# Side-chain replacements in a minibinder against cutinase

The target was a cutinase from sordariomyceta.

Target sequence: MVRLFNLASTKCPNAKVVAGGYSQGAALTAASIRDLDAGVRGKIVGAVLFGYTKNMQNKGQIPNYPSDRLEVFCADGDLVCTGTLIVTPAHLSYGDEAAEEAPHFLIERIRASR

Starting binder sequence: GVYLYLNFAFEVPEDDEKAAELIKALLKKAFAFLKSLAKLEEEEGGDAEEFEELKEKFYEEMLEISEKFFEENS

Backbone model:
Amino acid sequence: MVRLFNLASTKCPNAKVVAGGYSQGAALTAASIRDLDAGVRGKIVGAVLFGYTKNMQNKGQIPNYPSDRLEVFCADGDLVCTGTLIVTPAHLSYGDEAAEEAPHFLIERIRASR
Amino acid sequence: GVYLYLNFAFEVPEDDEKAAELIKALLKKAFAFLKSLAKLEEEEGGDAEEFEELKEKFYEEMLEISEKFFEENS
Repeated sequence: MVRLFNLASTKCPNAKVVAGGYSQGAALTAASIRDLDAGVRGKIVGAVLFGYTKNMQNKGQIPNYPSDRLEVFCADGDLVCTGTLIVTPAHLSYGDEAAEEAPHFLIERIRASR
Repeated sequence: GVYLYLNFAFEVPEDDEKAAELIKALLKKAFAFLKSLAKLEEEEGGDAEEFEELKEKFYEEMLEISEKFFEENS
């Protein structure tokens, strides 16, 4: 039961979208953005990923997605960000980033998209 | 845990102030919910049905919050 893009592009075709995810959900969001039609992907003005399990494999990026629309939060010592399945306490440390840096980034992206 | 994850996408309203408020509210709710999931996994050992019910309720709440911000513009 995953409701990843339950709001995207269904009500207003011109609406701007923000996306994000944590852990395996970050990888799900990245894969979804990678595989969208370019027009739909263009509506996603910003994305934030925490504990990005594909960080190493994708070199901190989302394939097909502009790097200036993406911010990745991978804490020092969070081993999922280095290509492992090992969960460390750092993997549970993103509360401050989610409260401050991530909202700030997305707000800046929204302003830049207008 | 295998259940401790979250993903989302939502439309933002045209008003920058409302969009900022929505973004802050949803990220705050998402990470409060992740703390609840982490606690449940620690206490229960990962009952899959309980995790799925919590996630479904949380996504419904996020949808309701998002829709209220858009509907306030109508």

Nothing here was measured: all structures and binding effects were computational predictions.

## p.Leu27Asn

In silico, the affinity of the p.Leu27Asn design fell far below that of the starting binder, which remained the running best. Leu27, in the binder's first helix, had rested against target Ala102 and Pro103; asparagine kept only Pro103. Its polar amide probably suited this nonpolar patch poorly. Binder Phe10 also lost its side-chain contact with target Val18.

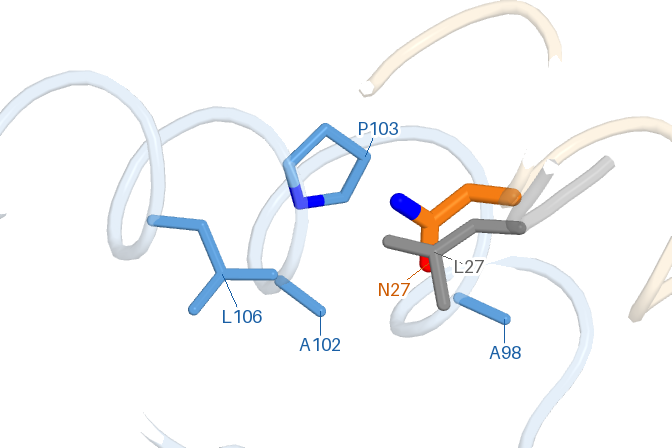
Binder p.Leu27Asn beside target Ala98, Ala102, Pro103 and Leu106, with the old side chain gray, the new one orange and target residues blue. Here and below, any dashes link polar atoms that lie close in one sampled model; a bond that most other predictions lack is treated as absent in the text.

## p.Ala20Val

When the binder took on p.Ala20Val, the predicted result was weaker binding. Both alanine and valine at this first-helix position touched target Ile107, so the extra bulk found no new partner. Valine branches close to the backbone and favors helices less than alanine does, which may have contributed.

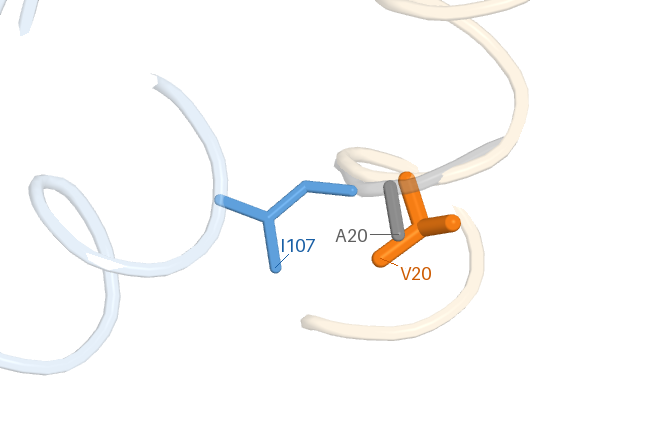
Binder p.Ala20Val beside target Ile107.

## p.Leu4Phe, p.Ala19Ile and p.Ile23Val

The design combining p.Leu4Phe, p.Ala19Ile and p.Ile23Val was predicted to be a far worse binder. In the binder's opening loop, Phe4 lay against target Gly21 and Tyr22, and its backbone hydrogen-bonded to Tyr22, a bond that binder Leu6 lost. In the first helix, Ile19 kept alanine's contact with target Ile110, while Val23 no longer reached that residue. The whole binder shifted on the target, and no single replacement could be blamed.

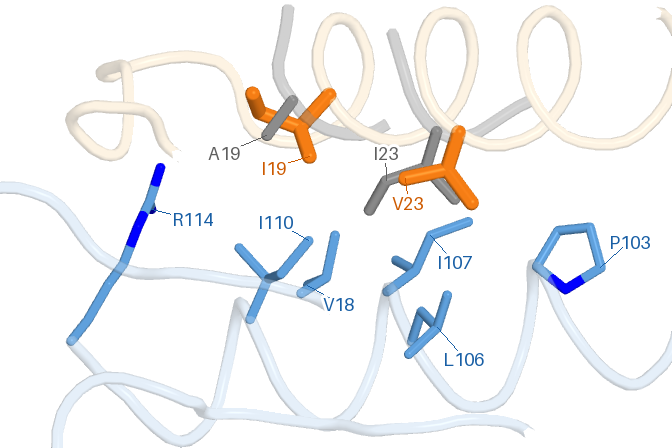
Binder p.Ile23Val and p.Ala19Ile near target Val18, Pro103, Leu106, Ile107, Ile110 and Arg114.

## p.Leu34Glu

Introducing p.Leu34Glu sharply lowered predicted binding. Leu34, further along the binder's first helix, had leaned on target Tyr22, and glutamate still did. The likely problem was chemical: a carboxylate is costly to shield from water, and this one gained no salt bridge in return. A contact could evidently persist while becoming much less favorable.

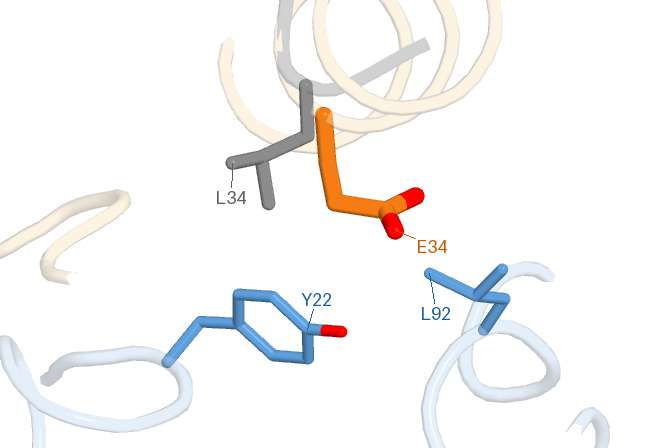
Binder p.Leu34Glu near target Tyr22 and Leu92.

## p.Leu27Phe

The modelled affinity of the p.Leu27Phe design declined relative to the running best. The ring kept leucine's contacts with target Ala102 and Pro103 and also reached Val48, Phe50, Ala98 and Leu106. However, binder Phe31, a helical turn away, lost its hold on target Phe50, Tyr94 and Ala98. The larger residue seemed to have gained ground by displacing its neighbor.

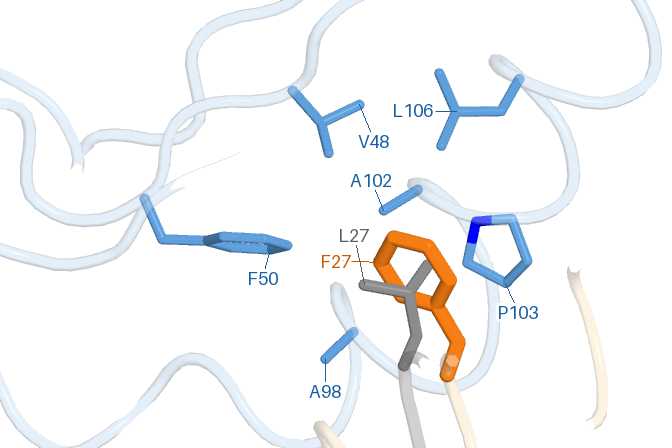
Binder p.Leu27Phe among target Val48, Phe50, Ala98, Ala102, Pro103 and Leu106.

## p.Ala9Gly

With p.Ala9Gly in the binder, the computed result was a large loss of binding. Ala9, in the binder's strand, had nestled against target Phe5 and Ala19 and made a backbone hydrogen bond with target Leu4. Glycine lost these and only grazed target Val18 and Ala19. Removing the methyl group probably left a gap and made the strand more flexible.

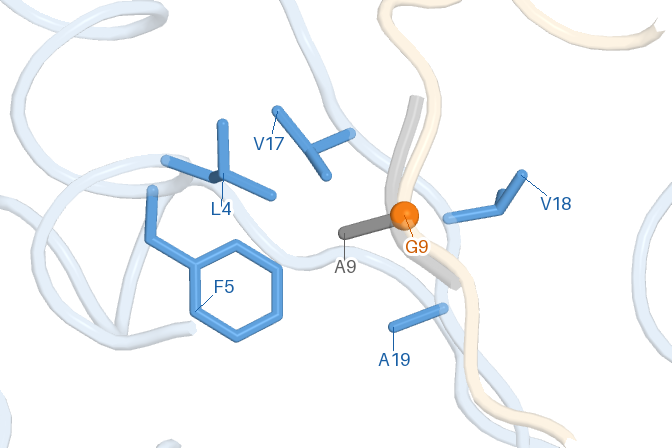
Binder p.Ala9Gly near target Leu4, Phe5, Val17, Val18 and Ala19.

## p.Tyr5Arg, p.Ile23Val and p.Glu52Asp

Together, p.Tyr5Arg, p.Ile23Val and p.Glu52Asp were predicted to be a roughly neutral change, and the starting binder stayed the running best. Tyr5, in the binder's opening loop, had covered target Gln24, Gly25 and Leu28; arginine retained only Gln24. Val23 kept target Pro103 and Leu106 but lost Ile110. Position 52, in the second helix, had no lasting target contact with either acid. The lost contacts appeared dispensable, although opposing effects could have cancelled.

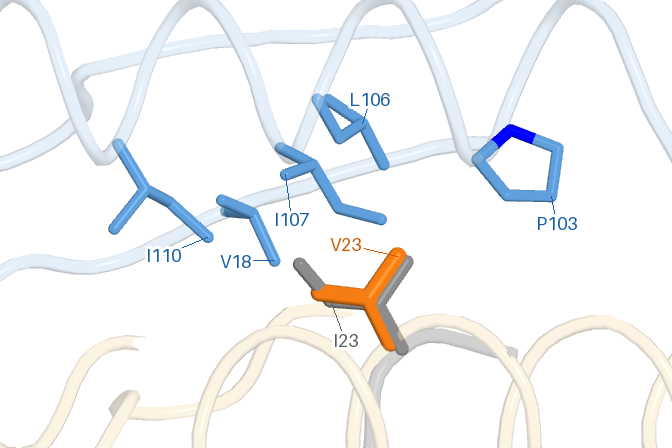
Binder p.Ile23Val near target Val18, Pro103, Leu106, Ile107 and Ile110.

## p.Asp16Pro

Introducing p.Asp16Pro raised predicted binding, and this design became the running best. Asp16, at the start of the binder's first helix, had formed a salt bridge with target Arg114. Proline instead lay against target Arg111 and Arg114, and binder Glu17 gained a salt bridge with Arg111. Proline often fits a helix's first turn, so it may have steadied this end. The gain came even though binder Pro13 and Glu14 lost their backbone hydrogen bonds to Arg114, and Ile23 its contact with target Ile110.

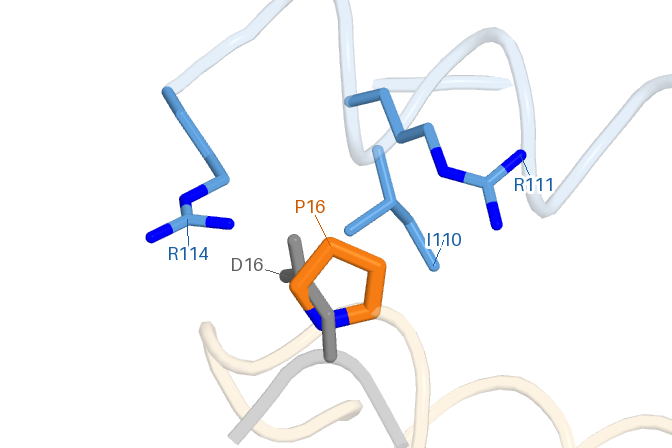
Binder p.Asp16Pro near target Ile110, Arg111 and Arg114.

## p.Lys35Arg

In silico, the p.Lys35Arg design's affinity was on par with the running best, and the replacement was not kept. Neither side chain at this first-helix position engaged the target consistently. Exchanging one long, positive residue for another gave the interface little to respond to.

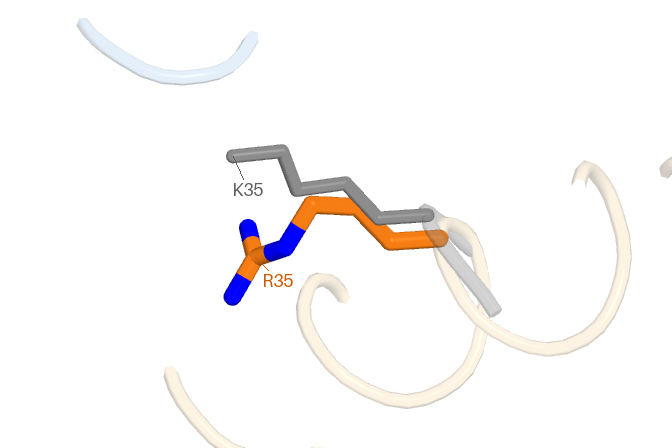
Binder p.Lys35Arg, with no target residue close enough to be drawn.

## p.Val12Ile, p.Leu34Ile and p.Lys35Arg

When the binder took on p.Val12Ile, p.Leu34Ile and p.Lys35Arg, the predicted result was a loss of binding. In the loop after the binder's strand, Ile12 preserved valine's backbone hydrogen bond with target Lys16 and its contacts with Lys16, Val18 and Ile110. Ile34 still met target Tyr22, and Arg35 remained unengaged. The contacts did not explain the decline. Because p.Lys35Arg alone had been neutral, the isoleucines were the likelier causes.

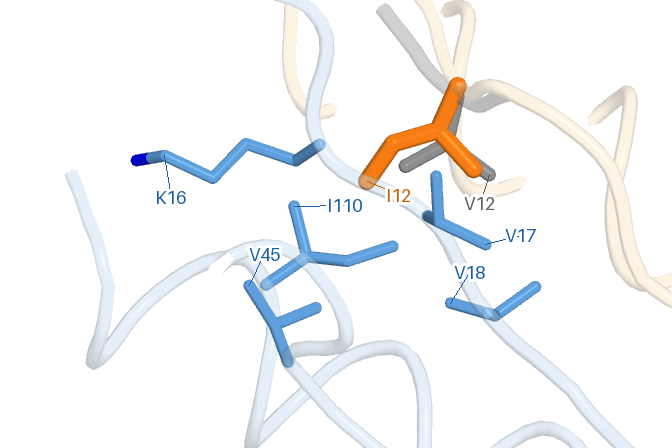
Binder p.Val12Ile near target Lys16, Val17, Val18, Val45 and Ile110.

## p.Val2Gln, p.Glu11Ala and p.Pro16Ser

The design carrying p.Val2Gln, p.Glu11Ala and p.Pro16Ser was predicted to be a worse binder. Near the binder's tip, position 2 only brushed target Gln24 before and after. In the strand, Glu11 had rested on target Cys12 and Ala15, whereas alanine made only glancing contact. Ser16 gave up proline's fit against target Arg111 and Arg114, merely skimming Arg111. Either of these losses could have mattered.

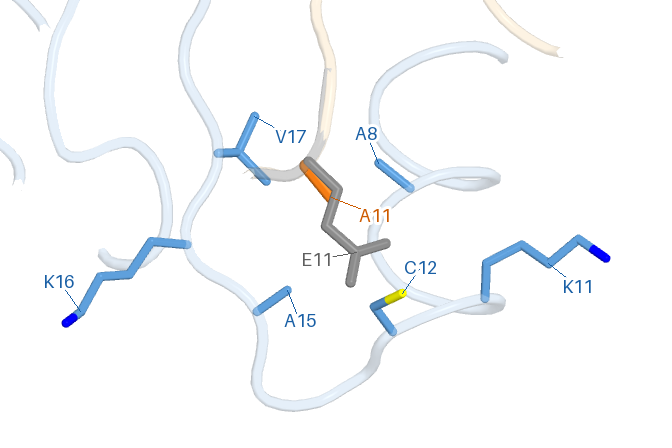
Binder p.Glu11Ala near target Ala8, Lys11, Cys12, Ala15, Lys16 and Val17.

## p.Tyr5Arg, p.Glu11Pro and p.Phe31Lys

Introducing p.Tyr5Arg, p.Glu11Pro and p.Phe31Lys greatly lowered predicted binding. Arg5 again kept only target Gln24. Pro11 touched target Cys12 but lost Ala15, and proline, which lacks a backbone NH, generally sits badly in a strand. Lys31 left phenylalanine's site on target Phe50, Tyr94 and Ala98 for Gly95, Ala99 and a salt bridge with Asp96. Since p.Tyr5Arg had been tolerated in an earlier combination, a disturbed strand or the vacated aromatic site seemed more likely to be responsible.

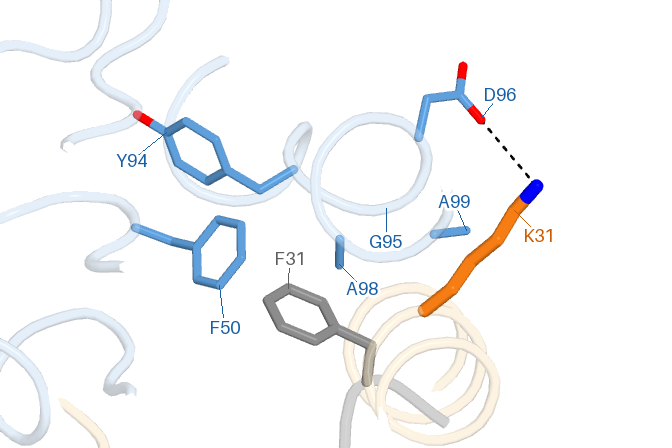
Binder p.Phe31Lys near target Phe50, Tyr94, Gly95, Asp96, Ala98 and Ala99.

## p.Gly1Leu

The computed affinity of the p.Gly1Leu design dropped below that of the running best. Glycine at the binder's N-terminus had no stable partner, while leucine reached target Val87. This added hydrophobic contact did not account for the outcome, and it showed that touching more of the target was not enough.

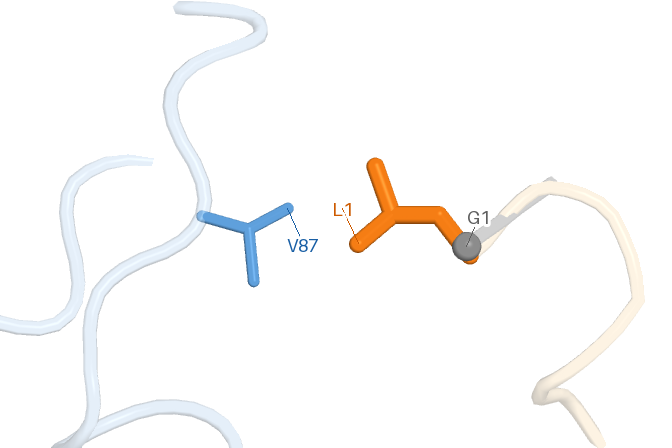
Binder p.Gly1Leu beside target Val87.

## p.Lys24Arg, p.Ala32Glu and p.Leu34Ile

With p.Lys24Arg, p.Ala32Glu and p.Leu34Ile in the binder, the predicted result was improved binding, and all three joined Pro16 in the new running best. In the first helix, Arg24 kept lysine's contact with target Pro103 and added a salt bridge with Glu100 and a hydrogen bond to the Ala99 backbone. Arginine's broad guanidinium group can serve several acceptors at once. Position 32 stayed clear of the target, Ile34 still met target Tyr22, and binder Leu4 and Tyr5 gained contacts with target Tyr22 and Ser23, respectively. Arg24 offered the most plausible explanation, but it was never tested alone.

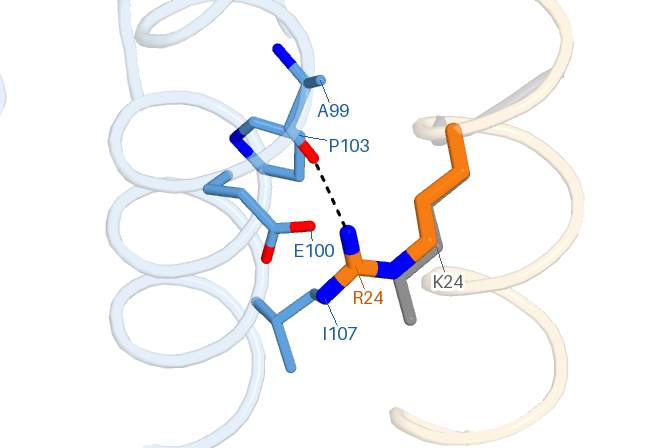
Binder p.Lys24Arg near target Ala99, Glu100, Pro103 and Ile107.

## p.Glu49Ala

The p.Glu49Ala replacement was predicted to be about neutral and was not carried forward. Position 49, in the binder's second helix, made no sustained target contact as either residue, so its charge probably mattered little to the interface. Binder Ala9 picked up a contact with target Leu4 without evident benefit.

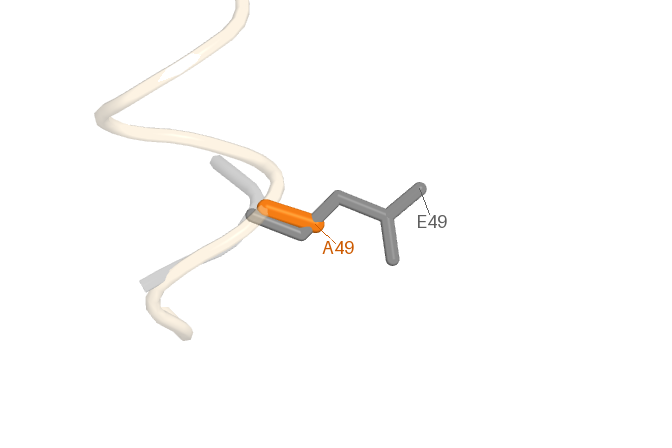
Binder p.Glu49Ala, with no target residue near enough to be shown.

## p.Val12Ile, p.Ile23Val and p.Phe31Ala

Introducing p.Val12Ile, p.Ile23Val and p.Phe31Ala lowered predicted binding. Ile12 again matched valine's contacts, and Val23 added target Val18 and Ile107 to Pro103 and Leu106. Ala31 touched target Gly95, Ala98 and Ala99 but could not reach Phe50 or Tyr94. Losing the aromatic ring was a plausible cause, although p.Val12Ile had also appeared in an earlier decline.

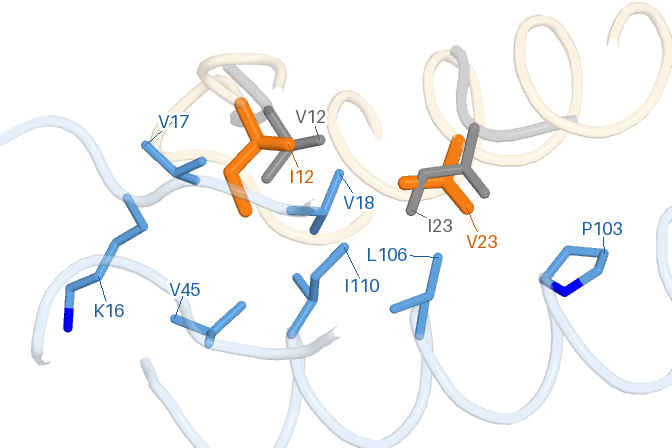
Binder p.Val12Ile and p.Ile23Val near target Lys16, Val17, Val18, Val45, Pro103, Leu106 and Ile110.

## The resulting design

The best design overall carried p.Asp16Pro, p.Lys24Arg, p.Ala32Glu and p.Leu34Ile. It was predicted to bind far better than the starting binder, and its interface was modelled with confidence.

Final binder sequence: GVYLYLNFAFEVPEDPEKAAELIRALLKKAFEFIKSLAKLEEEEGGDAEEFEELKEKFYEEMLEISEKFFEENS

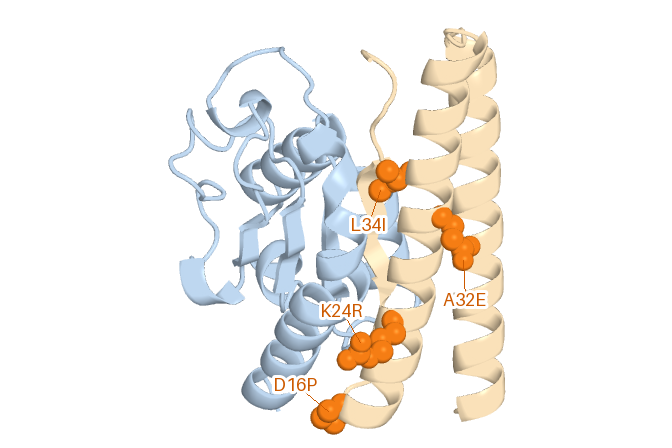
The whole final complex, with the target pale blue, the binder pale orange and side chains that differ from the start as orange spheres.

## What this target wants from a binder

The predictions favored a binder strand paired with the target's, with backbone hydrogen bonds from binder Leu6, Phe8, Phe10 and Val12 to target Tyr22, Gly20, Val18 and Lys16. Alanine was much preferred to glycine at binder position 9. Keeping Glu11 and Val12 looked prudent, though their replacements were tested only in combinations.

Along the binder's first helix, the predictions favored nonpolar side chains of matched size: small Ala20 against target Ile107, isoleucine or perhaps valine at 23, Leu27 on target Ala102 and Pro103, aromatic Phe31 against target Phe50 and Tyr94, and leucine or isoleucine at 34 on target Tyr22. Near the target's charged residues, they favored binder Pro16, with Glu17 pairing with target Arg111, and probably Arg24 reaching target Glu100.

The changes to avoid, by these predictions, were a polar amide at binder position 27, an acid at 34, extra bulk at 1, 20 or 27, and probably loss of the ring at 31. Replacements at 35 and 49, away from the target, made little predicted difference.